Point mutations in a minibinder against a bacterial CarD-like/TRCF RNAP-interacting domain-containing protein

Target sequence: MFHIGEKIIYPAHGIGIIDRIEEKIMIGRKESFYIIKIVENGATIMTPMDNADKVGLRGIASKKDVNKVLKIIRKVVPINLNENWNRRQKGYFNKIKTGSLFEIAEVYRDLCLLETEKGLSFGERKMLENARNLIICEIAEAKGIKLEKAERLVKKSLN

Starting binder sequence: DDIRVTASHDRRPDNTVVTVRFEAENEAAVRRAQAAGFDLADELFRELGVTGHFTVIFRNLLLMR

Computed backbone of the complex, before any changes:
């Protein structure tokens, strides 16, 4: 259960703040809703509290989790360059949608490697930028540091 | 009507969530949608036959980065 004013992660949207909790009747059911403000883009998301786990809402990563993220980014893992572009991109998109910072880190690492090996398409660069922003913003929040410092930590991990 | 309304869902064997988005390039339009948001979403979910999990999103496209 999340509380009003609490910062949370909404999968694919990043850091949100629980603005308020409202009770309403929806599709014949009385439900309590989180009203969430997304920090980066100002979107408002209304989601039933009972759906929080299904949607994948979670708290901000711990400092321990941040260290694991940096280890994932640092690790060199071969990617399958023969895989169909559409299938690979669908896989990356699905990983980002899980809301798992570790899976997002894998996408970021893989796209950085792909950029070095053969360059990125426009769509791949947009996905790289999205994954980078999600990681940097959450690391900054988790460690209580400025975005610029979080960016430097991530960049340093790439070597 | 300057509000774009879209619905989407992710059908998985273990989890289906229907998401309705109210998006506009006008803050006043987004605020109007937010003010009526539960009623508009309820009506749309009933028309779509939604019985499971759902989420509603309101976005001002011009305030995004």
């Amino acid at each position: 259960m999340f509380h009003i004013g609490e910062k949370i992660i909404y999968p694919a949207h990043g850091i949100g703040i629980i603005d308020r909790i409202e009770e309403k009747i929806m599709i014949g059911r009385k439900e309590s809703f989180y009203i969430i403000k997304i920090v980066e883009n100002g979107a408002t998301i209304m989601t039933p509290m009972d759906n929080a786990d299904k949607v994948g809402l979670r708290g901000i990563a711990s400092k321990k989790d941040v260290n694991k993220v940096l280890k994932i980014i640092r690790k060199v893992v071969p990617i399958n360059l023969n895989e169909n572009w559409n299938r690979r991109q669908k896989g990356y998109f699905n990983k980002i949608k899980t809301g798992s910072l570790f899976e997002i880190a894998e996408v970021y690492r893989d796209l950085c490697l792909l950029e070095t090996e053969k360059g990125l398409s426009f769509g791949e660069r947009k996905m790289l930028e999205n994954a980078r922003n999600l990681i940097i913003c959450e690391i900054a929040e988790a460690k209580g540091i400025k975005l610029e410092k979080a960016e430097r930590l991530v960049k340093k991990s790439l070597n | 009507d300057d509000i774009r309304v879209t619905a989407s869902h992710d059908r998985r064997p273990d989890n289906t969530v229907v998401t309705v988005r109210f998006e506009a390039e006008n803050e006043a339009a987004v605020r109007r949608a937010q003010a009526a948001g539960f009623d508009l979403a309820d009506e749309l979910f009933r028309e779509l036959g939604v019985t499971g999990h759902f989420t509603v999103i309101f976005r001002n496209l011009l305030l995004m980065r």

The target was a bacterial CarD-like/TRCF RNAP-interacting domain-containing protein, possibly a single domain of it, and the binder was a 65-residue minibinder. The site centred on the target strand running from G42 to P48, together with strand residues K24, M26, E31 and F33. It also took in the target loop from I27 to R29 and helical residues including N51, K54, V55 and K97.

All structures and binding outcomes described here came from computational prediction, and none was measured. Each round applied one mutation to the baseline, meaning the best design up to that point. The first baseline was the starting design, which could not be placed on the target with confidence.

1. The opening round changed R to F at position 46, in the binder's helix, and the predicted hold on the target became looser. A flexible, positively charged side chain gave way to an aromatic ring. Neither version had a reliable pose, so the loss could not be traced to a contact. The starting design remained the baseline.

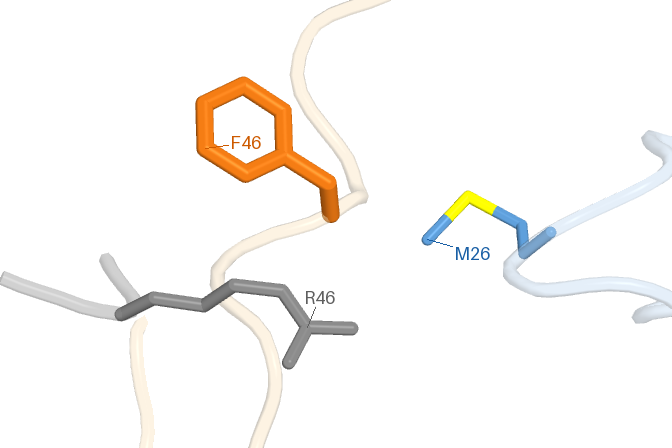
R to F at position 46 near target M26, with the old binder laid onto the new pose, the old side chain in gray, the new one in orange and the target in blue. Throughout, dashed lines are the polar contacts of just the one model drawn; the text goes by what most predictions agree on, which may be fewer bonds.

2. Mutating A to D at position 41, also in the helix, weakened predicted binding. The binder's placement was uncertain before and after, leaving no contacts to compare. Aspartate is larger than alanine, charged and less favorable in a helix, and any of these properties may have contributed. Alanine was kept.

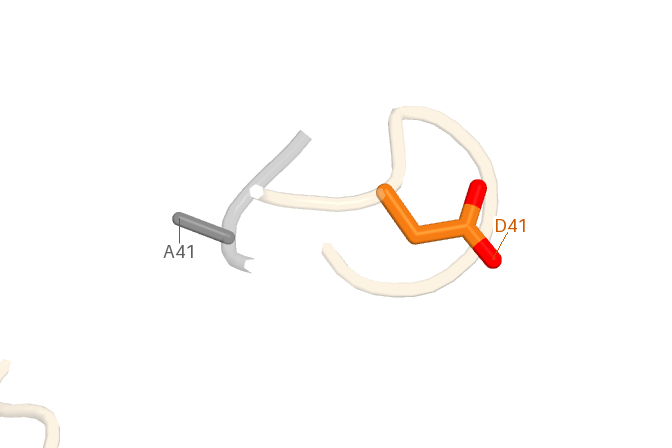
A to D at position 41, with the old binder laid onto the new pose and no target residue close enough to draw.

3. Versus the baseline, the variant with F to I at position 58, in the binder's third strand, was predicted to be the weaker binder. No dependable interface was available for either design. Isoleucine is hydrophobic and well suited to strands, so the result suggested that those qualities alone could not replace the phenylalanine ring.

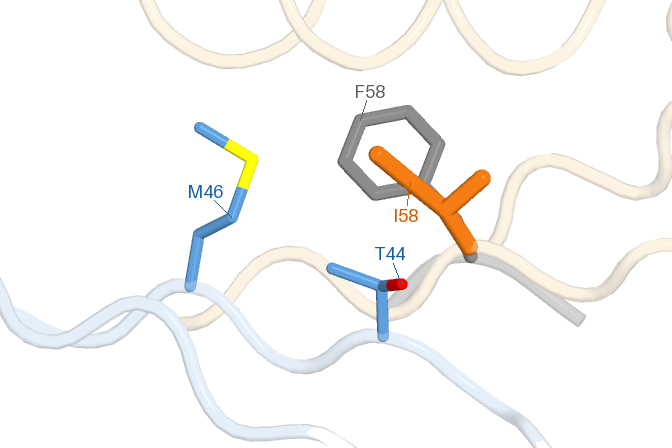
F to I at position 58, with target T44 and M46.

4. When F to Q at position 38 was applied to the helix, contact with the target was expected to weaken. Both poses were too uncertain to interpret. Trading a broad nonpolar ring for a polar amide may have removed useful packing surface, and the mutation was not retained.

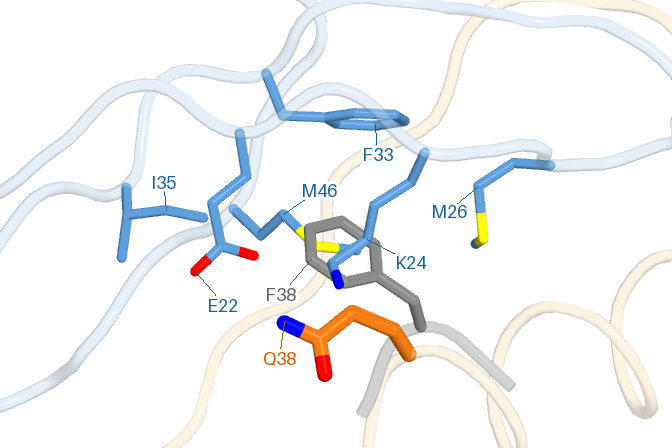
F to Q at position 38, with target E22, K24, M26, F33, I35 and M46.

5. This round returned to the third strand with F to D at position 58, and the modelled hold on the target loosened. Again, neither design settled into a trustworthy pose. A small acid and a branched hydrophobic residue had now both fared worse than phenylalanine, which pointed to the loss of the ring as a possible common cause.

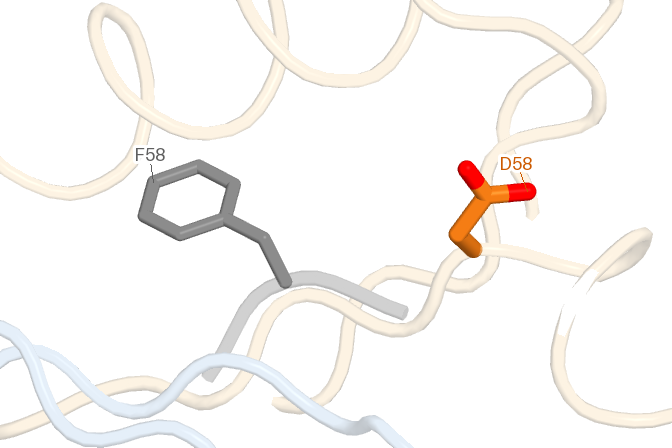
F to D at position 58, with the old binder laid onto the new pose and no target residue within drawing distance.

6. Mutating Q to S at position 34, in the helix, left predicted binding about the same. The side chain became shorter while staying polar, and the binder's position on the target remained unresolved. With no evident gain, the starting design continued as the baseline.

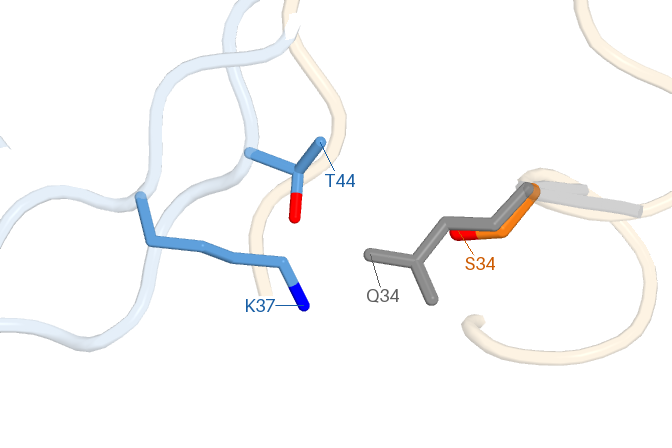
Q to S at position 34, with target K37 and T44.

7. Compared with the baseline, the variant with V to I at position 56, in the third strand, was predicted to be the stronger binder. A confident pose emerged, in which the backbone of binder I56 was hydrogen bonded to the backbone of target M46, as in the pairing of two strands. Valine has the same backbone groups, so the benefit was presumably indirect: the extra carbon may have improved local packing and steadied the strand. This mutation was carried forward into a new baseline.

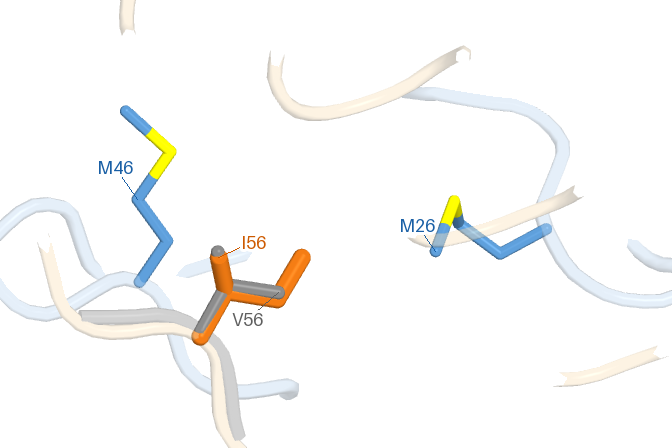
V to I at position 56, with target M26 and M46.

8. With F to R at position 58 applied to the new baseline, contact with the target was expected to weaken greatly. Binder F58 had formed a backbone-to-backbone hydrogen bond with target T44 and packed against target T44 and M46. The arginine variant could no longer be placed reliably. A flexible, charged side chain was probably a poor substitute for a ring lying against threonine and methionine.

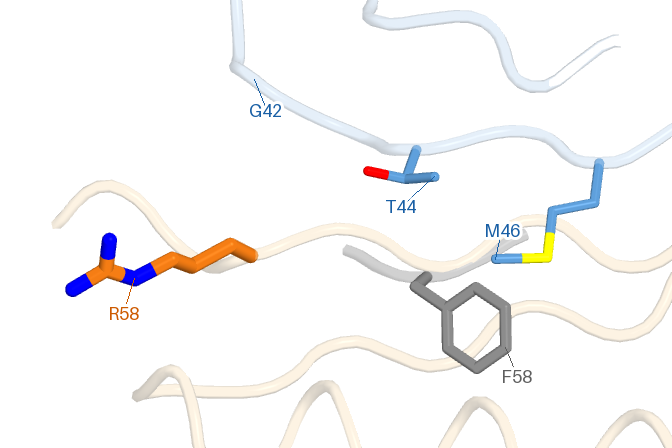
F to R at position 58, with the variant laid onto the earlier design's pose beside target G42, T44 and M46.

9. The next mutation was F to S at position 58, and the predicted hold became far looser. The defined pose, with binder F58 resting on target T44 and M46, was lost. Serine could in principle make the same backbone hydrogen bond, which implied that the pairing of the strands also depended on side-chain packing. The baseline kept F58.

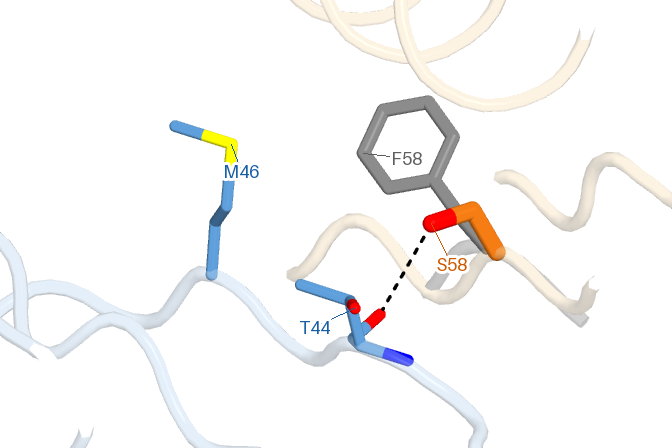
F to S at position 58, with target T44 and M46.

10. Mutating R to Y at position 11, in the binder's first strand, left computed binding essentially unchanged. Neither residue made lasting contact with the target, which may explain why so different a side chain was tolerated. Elsewhere, binder V17 lost its packing against target V55 at no apparent cost. The mutation was not adopted.

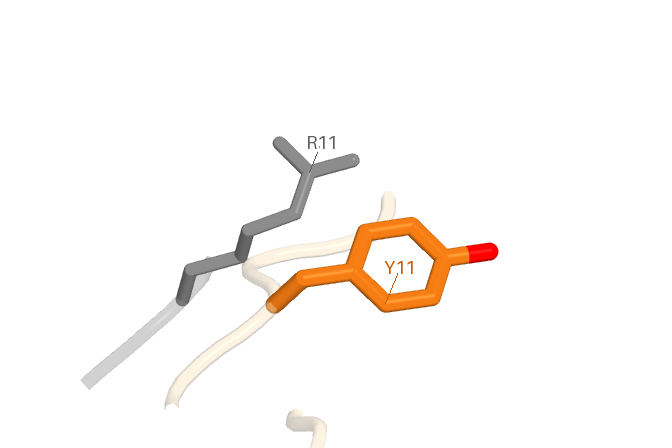
R to Y at position 11, with no target residue near enough to be shown.

11. Against the baseline, the variant with D to K at position 42, in the helix, was predicted to bind more weakly. Binder D42 had lain against target M26 and hydrogen bonded to the backbone of target I27, whereas the lysine variant had no reliable pose. A carboxylate can accept a hydrogen bond from a backbone NH and a lysine ammonium group cannot, so the mutation probably removed an anchor to the target loop. D42 was kept.

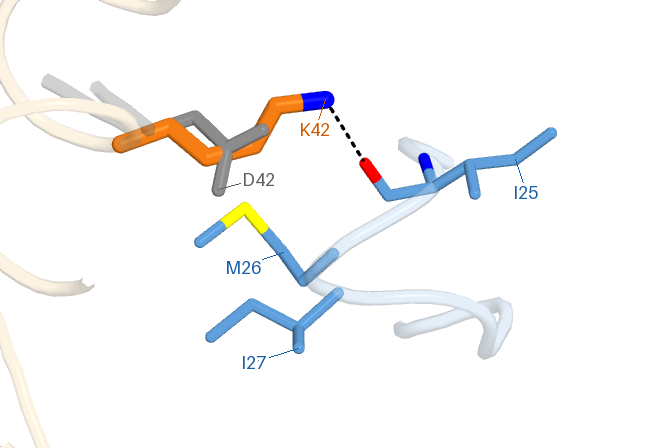
D to K at position 42, with target I25, M26 and I27.

12. When M to V at position 64 was introduced in the loop at the binder's C terminus, binding was expected to persist much as before. Methionine had only grazed target N41, while valine packed against it. The contact between binder V17 and target V55 was lost. These shifts either offset each other or mattered little, and the baseline stood.

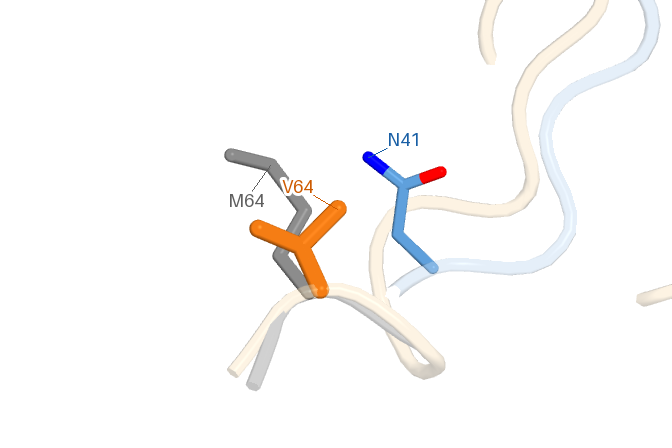
M to V at position 64, with target N41.

13. This round changed F to A at position 58, and the computed hold on the target was much looser. The packing against target T44 and M46 gave way to an uncertain placement. Alanine adds neither charge nor a polar group, so the missing ring was the simplest explanation, and one that also fitted the isoleucine, aspartate, arginine and serine variants.

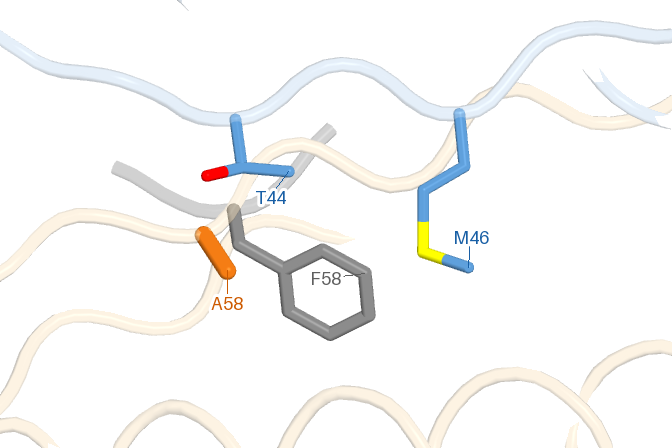
F to A at position 58, with target T44 and M46.

14. Mutating F to W at position 38 left predicted binding about level with the baseline. Binder F38 had packed against target K24, M26, F33 and M46. Tryptophan kept those contacts, reached target I35 and added a hydrogen bond to target E22. Taken with the glutamine result, this suggested that the largely nonpolar patch favored an aromatic ring and that phenylalanine already covered enough of it. The added hydrogen bond may have been worth little in competition with water. F38 was retained.

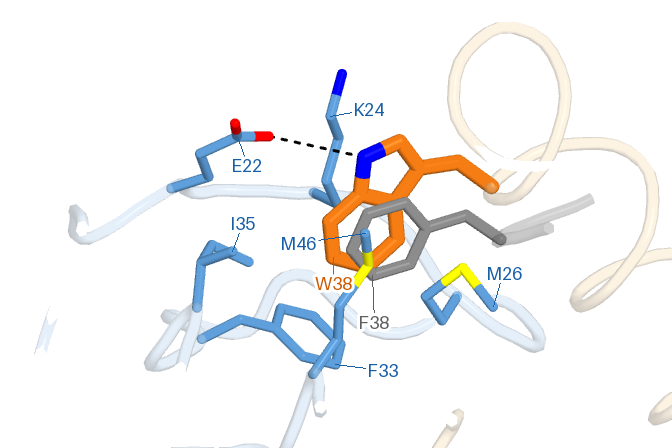
F to W at position 38, with target E22, K24, M26, F33, I35 and M46.

15. Versus the baseline, the variant with T to K at position 55, in the third strand, was predicted to be about as good a binder. Threonine had hydrogen bonded to target T47 and packed against it, while the longer lysine lay against target Y10 instead. Binder V17 again lost contact with target V55. The position seemed able to trade one interaction for another, and the baseline was unchanged.

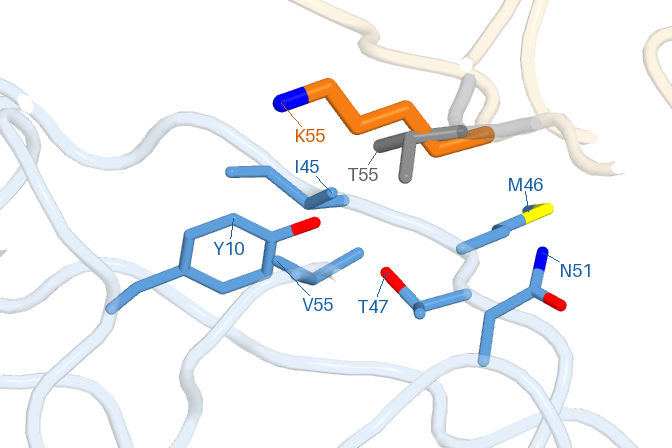
T to K at position 55, with target Y10, I45, M46, T47, N51 and V55.

16. When R to E at position 59 was applied to the third strand, binding was expected to strengthen greatly. Arginine had packed against target A43, which glutamate only brushed. Elsewhere, binder F54 gained packing against target E31, binder T55 gained a hydrogen bond to target N51, and binder R12 came near the like charge of target K97. The salt bridge from binder D10 to target K97 was lost, as was the packing of binder N15 on target K54 and binder V17 on target V55. These mixed changes did not explain so large a gain. Reversing the charge may have suited the target's electrostatics or let the binder settle differently. The mutation was carried forward alongside I56.

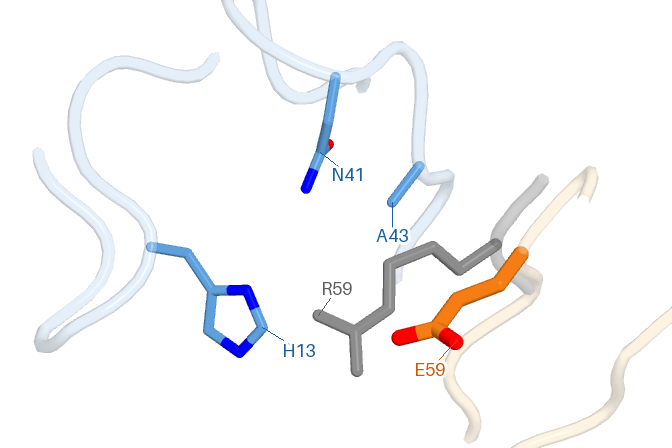
R to E at position 59, with target H13, N41 and A43.

17. The mutation in this round was A to E at position 36, in the helix, and the predicted hold was neither tighter nor looser. Neither side chain engaged the target consistently, so the added negative charge probably lay outside the interface. The baseline from round 16 was kept.

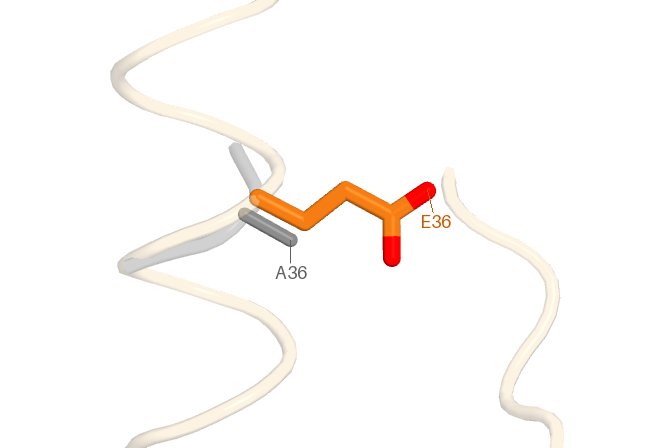
A to E at position 36, with no target residue close enough to draw.

18. Mutating A to N at position 41 sharply weakened predicted binding. Binder A41 had made only light contact with target M26, yet the asparagine variant had no dependable pose. Aspartate had also fared worse here, so charge alone was an unlikely cause. Both residues are larger, more polar and less helix-favoring than alanine, and they may have disturbed the helix or its seating beside target M26. The mutation was discarded.

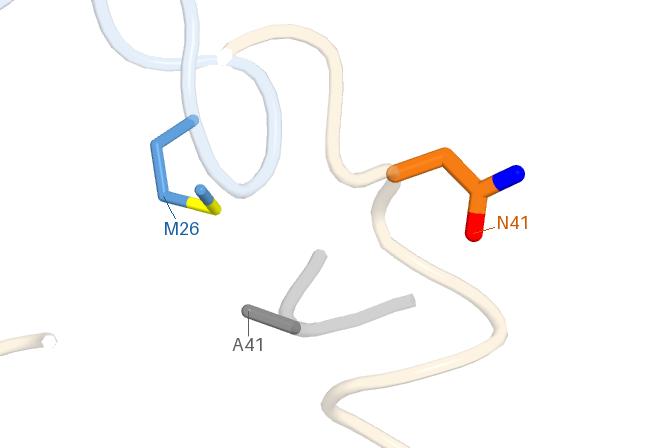
A to N at position 41, with the variant laid onto the earlier design's pose beside target M26.

The best design overall was the baseline from round 16, which carried V to I at position 56 and R to E at position 59. It had a confidently modelled interface and was predicted to bind far better than the starting design.

Final binder sequence: DDIRVTASHDRRPDNTVVTVRFEAENEAAVRRAQAAGFDLADELFRELGVTGHFTIIFENLLLMR

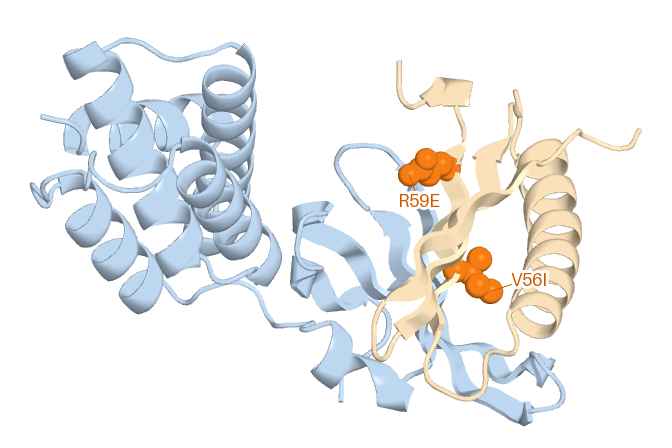
The whole final complex, with the target in pale blue, the binder in pale orange and the mutated side chains I56 and E59 as orange spheres.

The predictions favored a binder that paired its third strand with the target strand, through backbone hydrogen bonds from binder I56 to target M46 and from binder F58 to target T44. Position 56 did better with isoleucine than valine, position 58 did better with phenylalanine than any replacement tried, and position 59 did much better with glutamate than arginine. Along the same strand, binder F54 packed against target M26, I27, E31, F33 and P48, and binder I57 against target I45, although neither position was varied.

The predictions also favored a helix covering the nonpolar surface around target M26 and I27. This called for an aromatic residue at binder position 38, a small alanine at position 41 and a hydrogen-bond acceptor such as aspartate at position 42. Binder F45 and R46 added packing against target I27, and arginine was preferred to phenylalanine at position 46. The mutations tried at binder positions 11, 34, 36, 55 and 64 made little difference, and extra contacts alone did not ensure stronger predicted binding. The changes to avoid, on this evidence, were removing the ring at position 38 or 58, placing a larger polar residue at position 41, and having a positive charge at position 42 or 59.